Engineer: A glutamate on a helix sits in our site on PTS sorbitol transporter subunit IIA, from Actinomycetes. The binder is a nanobody.

The target sequence is: MAVYYESTILRAGEEAPDMLDGGVVILYADPIPDALESVSVVHSPAGAPEREVRVGDVFRLGEEEVELIAVGDRAHENLKTLGHIVVYVNPEEGTQLLPGAVHGRGTVSLPSAGAKLSLSGQP

The starting binder is: EVQLVESGGGLVQAGGSLRLSCAASGFTFSRSIMGWYRQAPGKQRVVVASISPLGSTYYPDSVKGRFTISRDNAKNTVYLQMNSLKPEDTAVYYCAKIDVEYAEGDHWGQGTQVTVSS

The two are predicted to dock like this:
């Protein structure tokens, strides 16, 4: 397992906790579109992802981990260019995989400003 | 199927007010970000208000203080109250469901014309 993407949490919108309680983490780097500010977790990437996002990778948010079980076909490009990815945690069977999203199994909690996030997996 | 139907547009004198309504169906309205956009002739469609599922709002500076978006989740309806209207507010106004993956409207109504005369 090697980390190929790292970032630092800057802030969370006032409704991000409610989205996260519903199993949705919306990540976006600055500049974030204003319409998404209240529902998103805003972060500052250390750099572009060193490789594509793949099923079986581990998304870490603070101390919590989510194993990716599906990857939307725009998720890597959105992450690379915008720092944008939507993580659905423990979705119900049959939930539609949207292009900019990933599905995963695990746990999440709302991170504090300054917390880290990462993606890791086999090289 | 997502359906959005705008109403309430019309002709109004500068300084006047209008209230737009948008009836929504075909999706879980109460969990969606909703928005109002406008498009003047020859211009791109731009956001003038958005409202999150729990009621957080956004307005660009050009309308802040004059426009108010609201929602009624029991009626699956989003509203735009437009006060102190100016000729530059003349446009077709569109209701939209905002897609979190693209941060823009992904479904639109037919639009309702608002014309503000001087």
């Amino acid at each position: 397992m090697a980390v190929y993407y790292e970032s630092t949490i800057l802030r969370a919108g006032e409704e991000a906790p409610d989205m996260l309680d519903g199993g949705v983490v919306i990540l976006y780097a600055d500049p974030i579109p204003d319409a998404l500010e209240s529902v998103s977790v805003v972060h500052s990437p250390a750099g572009a992802p060193e490789r594509e996002v793949r099923v079986g990778d581990v998304f870490r948010l603070g101390e919590e981990e989510v194993e990716l079980i599906a990857v939307g076909d725009r998720a890597h490009e959105n992450l690379k260019t915008l720092g944008h990815i939507v993580v659905y945690v423990n979705p119900e069977e049959g939930t539609q995989l949207l292009p900019g999203a990933v599905h995963g199994r695990g746990t999440v909690s709302l991170p504090s400003a300054g917390a880290k996030l990462s993606l890791s997996g086999q090289p | 199927e997502v359906q959005l139907v705008e109403s309430g547009g019309g002709l109004v004198q500068a300084g006047g007010s209008l209230r737009l309504s948008c009836a929504a169906s075909g999706f879980t309205f109460s969990r969606s970000i909703m928005g109002w956009y406008r498009q003047a002739p020859g211009k791109q469609r731009v956001v003038v208000a958005s409202i999150s599922p729990l009621g957080s709002t956004y307005y660009p500076d050009s309308v802040k203080g004059r426009f108010t978006i609201s929602r009624d989740n029991a009626k699956n309806t989003v509203y735009l109250q437009m006060n102190s209207l100016k000729p530059e507010d003349t446009a077709v106004y569109y209701c939209a469901k905002i897609d979190v993956e693209y941060a823009e409207g992904d479904h639109w109504g037919q639009g309702t014309q608002v014309t503000v005369s001087s």

Analyst: That is the target's Glu15, with both chains numbered sequentially, not by an antibody scheme. All structures and binding effects here are computed, not measured. The binder's CDR2 loop hydrogen bonds to Glu15 through Ser52, Leu54 and Ser56, while CDR3 covers the target's Ile26, Leu36 and Leu98.

Engineer: What's the likely effect of changing the binder's serine 50 to alanine and leucine 54 to phenylalanine?

Analyst: A predicted loss in binding. In CDR2, Ser50 grazes the target's Ala35, and Leu54 rests against its Glu15 and Asp18. The variant cannot be placed reliably, so neither change can be singled out.

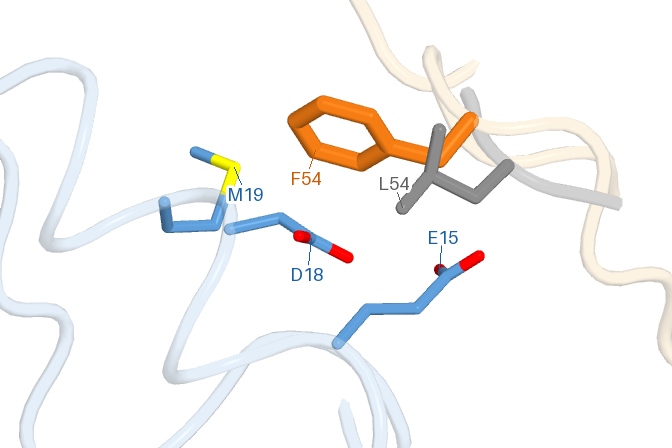
Leucine 54 to phenylalanine, with the old side chain gray, the new one orange, and target Glu15, Asp18 and Met19 blue. Here and below, any dashes link polar atoms that lie close in one sampled model; the discussion ignores those that don't recur across predictions.

Engineer: Could alanine 103 to phenylalanine boost binding?

Analyst: No, it is expected to reduce it. This CDR3 alanine fits against the target's Pro33 and Leu36. A ring may be too bulky there, though the variant's placement is uncertain.

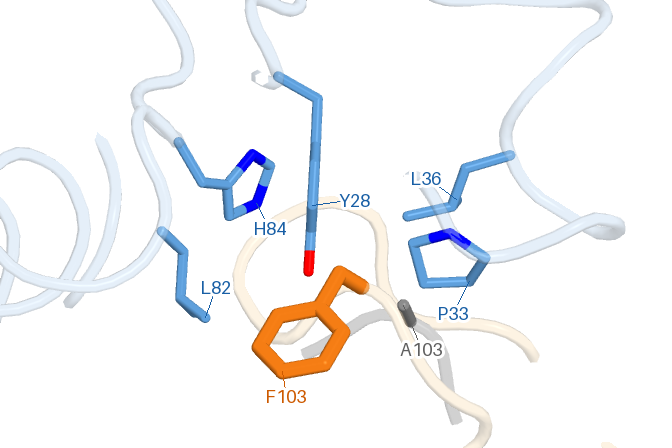
Alanine 103 to phenylalanine, with target Tyr28, Pro33, Leu36, Leu82 and His84.

Engineer: How does the glutamate 101 to arginine variant compare with the running best?

Analyst: It is predicted to bind far more weakly. Glu101 in CDR3 hydrogen bonds to the target's Tyr88, makes a backbone bond with His84, and lies against Leu98 and Gly100. Arginine yields no dependable structure, but its length and opposite charge plausibly disrupt that arrangement.

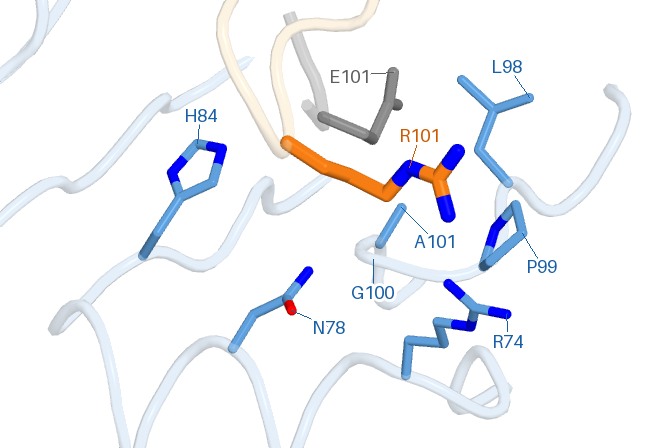
Glutamate 101 to arginine, with target residues including Arg74, His84, Leu98 and Gly100.

Engineer: What should we expect from serine 50 to tryptophan with serine 56 to threonine?

Analyst: A large predicted loss, so the start remains the running best. Ser56 hydrogen bonds to the target's Glu14 and Glu15. Added bulk at either position could crowd CDR2, but there is no trustworthy model to show it.

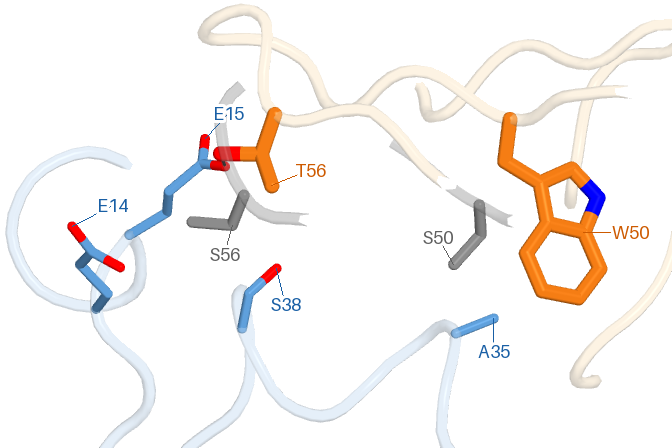
Serine 50 to tryptophan and serine 56 to threonine, with target Glu14, Glu15, Ala35 and Ser38.

Engineer: Could serine 52 to alanine strengthen binding?

Analyst: Yes, the predicted gain is large, and this becomes the running best. Position 52 gives up its hydrogen bond to the target's Glu15 and only brushes Glu15, Ser38 and Val39. Meanwhile the binder's Gly55 gains a backbone hydrogen bond to Glu15. Removing the hydroxyl may let the carboxylate settle against the loop's backbone.

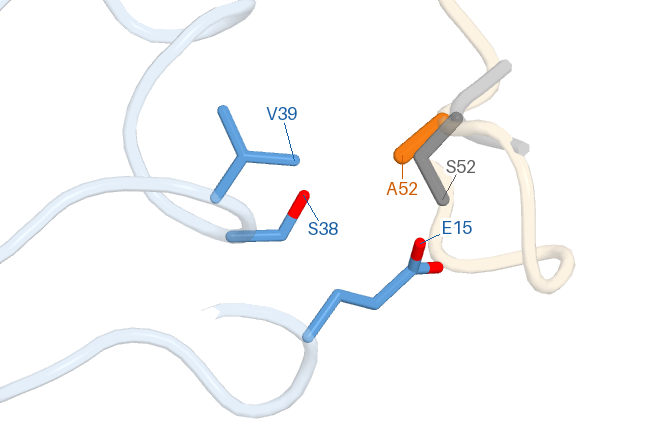
Serine 52 to alanine, with target Glu15, Ser38 and Val39.

Engineer: How does valine 100 to leucine compare with that design?

Analyst: Modelled binding is about the same, so valine stays. Both CDR3 residues touch the target's Ile26 and make a backbone bond with His84, but leucine loses Leu36. The binder's Glu101 gains contacts with target Tyr88 and Gly100, while its Ala103 leaves Pro33 and Leu36. These shifts may cancel.

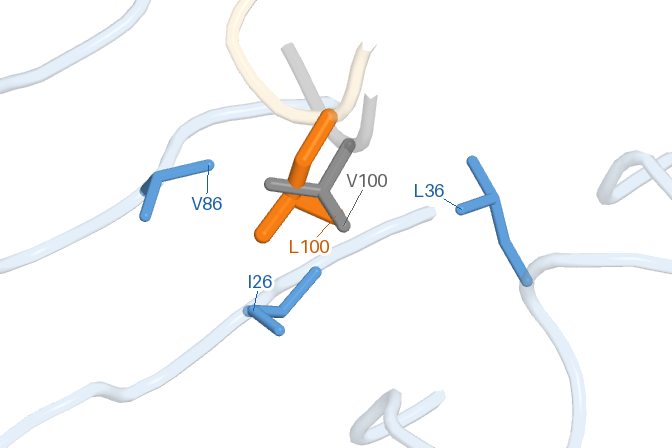
Valine 100 to leucine, with target Ile26, Leu36 and Val86.

Engineer: What's the likely effect of tyrosine 58 to asparagine with tyrosine 102 to serine?

Analyst: A predicted gain, and both carry forward. In CDR2, Tyr58 lies against the target's Asp34 and hydrogen bonds to it. The shorter asparagine stays in contact and bonds to that residue's backbone. In CDR3, Tyr102 only skims the target's His84 and Pro99, and serine makes no lasting contact. Either change could be responsible.

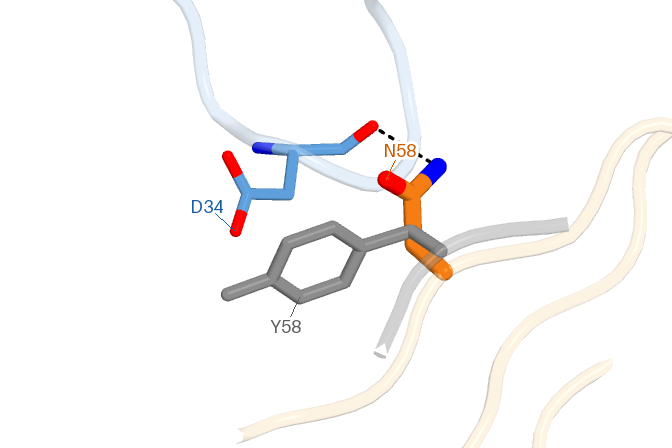
Tyrosine 58 to asparagine, with target Asp34.

Engineer: Could leucine 54 to tyrosine with asparagine 58 to aspartate improve binding?

Analyst: No, computed binding falls sharply. Tyr54 keeps leucine's contacts with the target's Glu15 and Asp18. Asp58, however, loses the hydrogen bond and puts a negative charge beside the target's Asp34. Repulsion is a reasonable explanation, though this step does not isolate it.

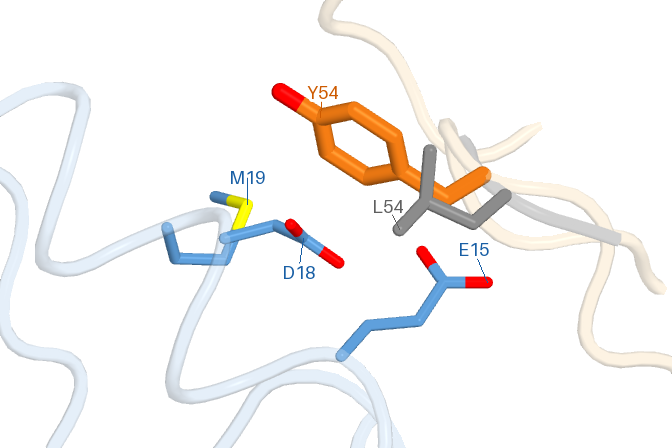
Leucine 54 to tyrosine, with target Glu15, Asp18 and Met19.

Engineer: How does asparagine 58 to serine compare with the running best?

Analyst: It is predicted to bind about as well, so asparagine stays. Serine touches the target's Asp34 without the backbone bond, and the binder's Val100 picks up target Val86. That bond seems dispensable, or the new packing offsets its loss.

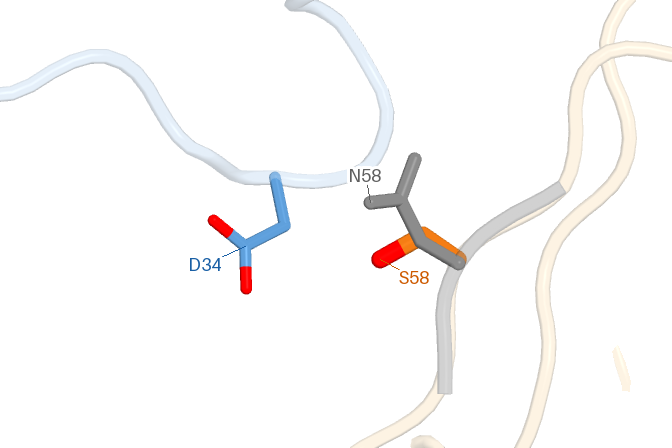
Asparagine 58 to serine, with target Asp34.

Engineer: What is glycine 55 to tyrosine likely to do?

Analyst: Weaken binding, by the prediction. The backbone hydrogen bond to the target's Glu15 survives, so the contacts do not explain the loss. Glycine may allow a CDR2 shape that tyrosine strains.

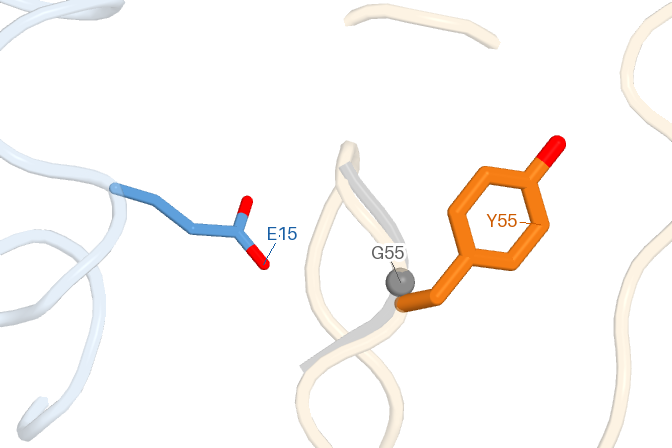
Glycine 55 to tyrosine, with target Glu15.

Engineer: Could valine 100 to leucine boost binding in the present running best?

Analyst: Yes, it is now predicted to help, and it is kept. Leucine again holds the target's Ile26 and His84 and loses Leu36, while the binder's Glu101 gains contact with the target's Ala101. This design carries Asn58 and Ser102, so leucine's value appears to depend on one or both.

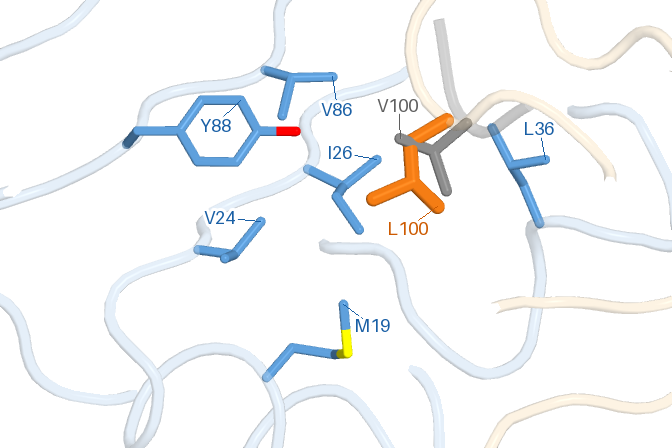
Valine 100 to leucine, with target Met19, Val24, Ile26, Leu36, Val86 and Tyr88.

Engineer: How does the aspartate 99 to serine variant bind by comparison?

Analyst: More tightly in the prediction, making it the running best. This CDR3 position trades a faint touch on the target's Leu98 for one on Leu36, which explains little. Shedding a negative charge near an acidic site may help.

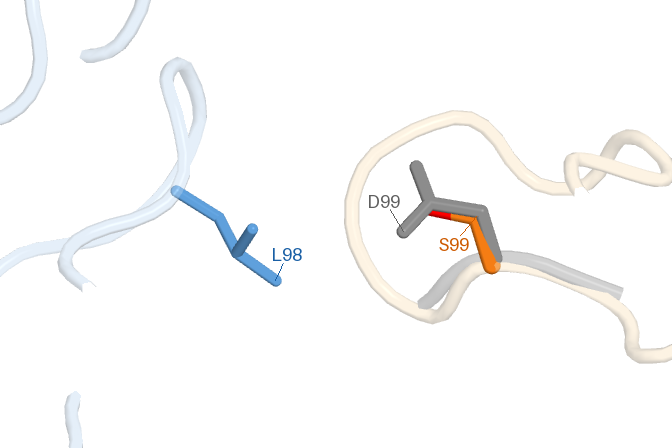
Aspartate 99 to serine, with target Leu98.

Engineer: What's the likely effect of arginine 31 to lysine with leucine 100 to valine?

Analyst: A predicted loss. Arg31 in CDR1 forms a salt bridge with the target's Asp18, which lysine fails to hold despite its matching charge. Valine touches the target's Leu36 and Val86 as well as Ile26, yet it trailed leucine two steps ago, so both changes may contribute.

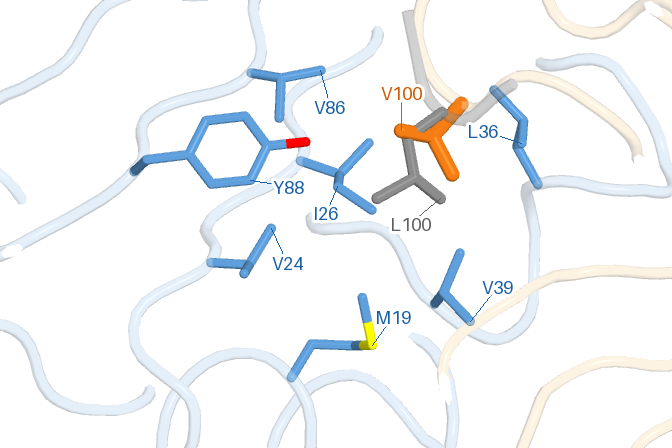
Leucine 100 to valine, with target residues including Ile26, Leu36 and Val86.

Engineer: Could proline 53 to leucine tighten binding?

Analyst: No, binding is expected to stay level, and proline remains. This CDR2 proline lightly touches the target's Glu15, Met19 and Val39. Leucine presses against Met19 and adds a backbone bond to Glu15, but the extra contacts bring no evident benefit.

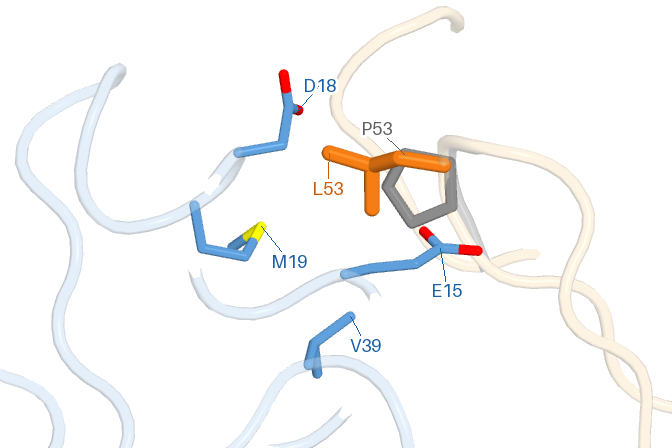
Proline 53 to leucine, with target Glu15, Asp18, Met19 and Val39.

Engineer: How does isoleucine 33 to valine with alanine 52 to threonine compare?

Analyst: It is predicted to bind more weakly. In CDR1, the shorter valine loses the target's Val39 and only grazes Ala35. Thr52 reaches Val39 and hydrogen bonds to Glu15, but the binder's Gly55 loses its Glu15 bond and its Ile98 leaves Ala35. This echoes Ser52, suggesting that a hydroxyl here competes with the backbone, though the paired change leaves the cause open.

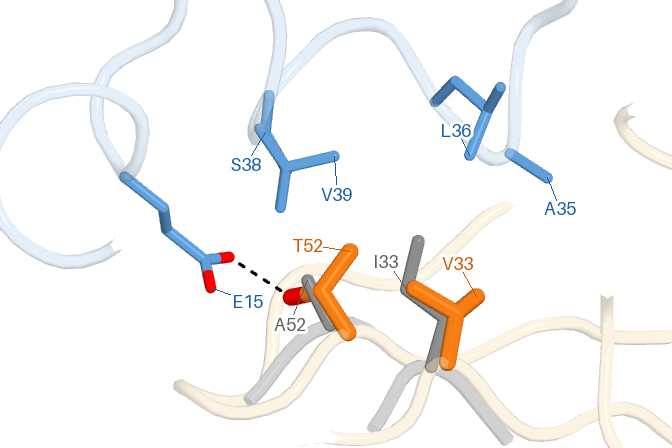
Isoleucine 33 to valine and alanine 52 to threonine, with target Glu15, Ala35, Leu36, Ser38 and Val39.

Engineer: Which design ranks highest overall?

Analyst: The one with Ala52, Asn58, Ser99, Leu100 and Ser102, predicted to bind far better than the start.

Its sequence is: EVQLVESGGGLVQAGGSLRLSCAASGFTFSRSIMGWYRQAPGKQRVVVASIAPLGSTNYPDSVKGRFTISRDNAKNTVYLQMNSLKPEDTAVYYCAKISLESAEGDHWGQGTQVTVSS

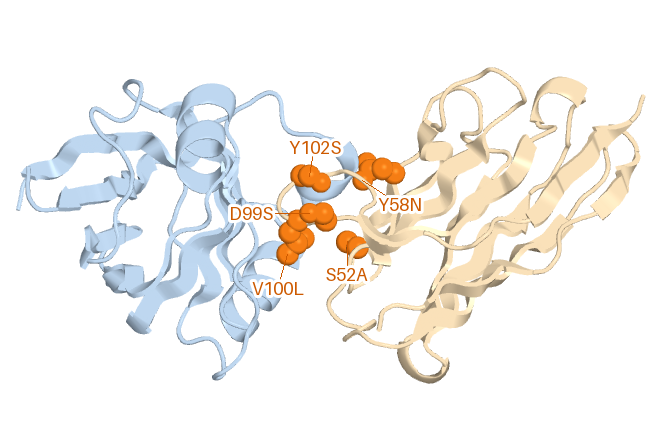
The final complex, with the target pale blue, the binder pale orange, and side chains that differ from the start as orange spheres.

Engineer: What does this target want from a binder?

Analyst: The predictions favor a CDR2 that holds the target's Glu15 through backbone bonds from Leu54, Gly55 and Ser56, helped by the Ser56 hydroxyl, with a small nonpolar alanine at 52. They favor a compact, neutral polar residue at 58 beside the target's Asp34. In CDR1, they support keeping Arg31 for the target's Asp18 and Ile33 for its Val39.

In CDR3, they favor uncharged serine at 99, glutamate at 101 to reach the target's Tyr88, and a small alanine at 103 against its Pro33 and Leu36. Position 100 suits an aliphatic side chain on the target's Ile26, preferably leucine once the binder has Asn58 and Ser102.

They disfavor arginine at 101, tyrosine at 55 and phenylalanine at 103. On the less certain evidence of paired changes, also avoid aspartate at 58, aromatic rings at 54, and added bulk at 50 and 56.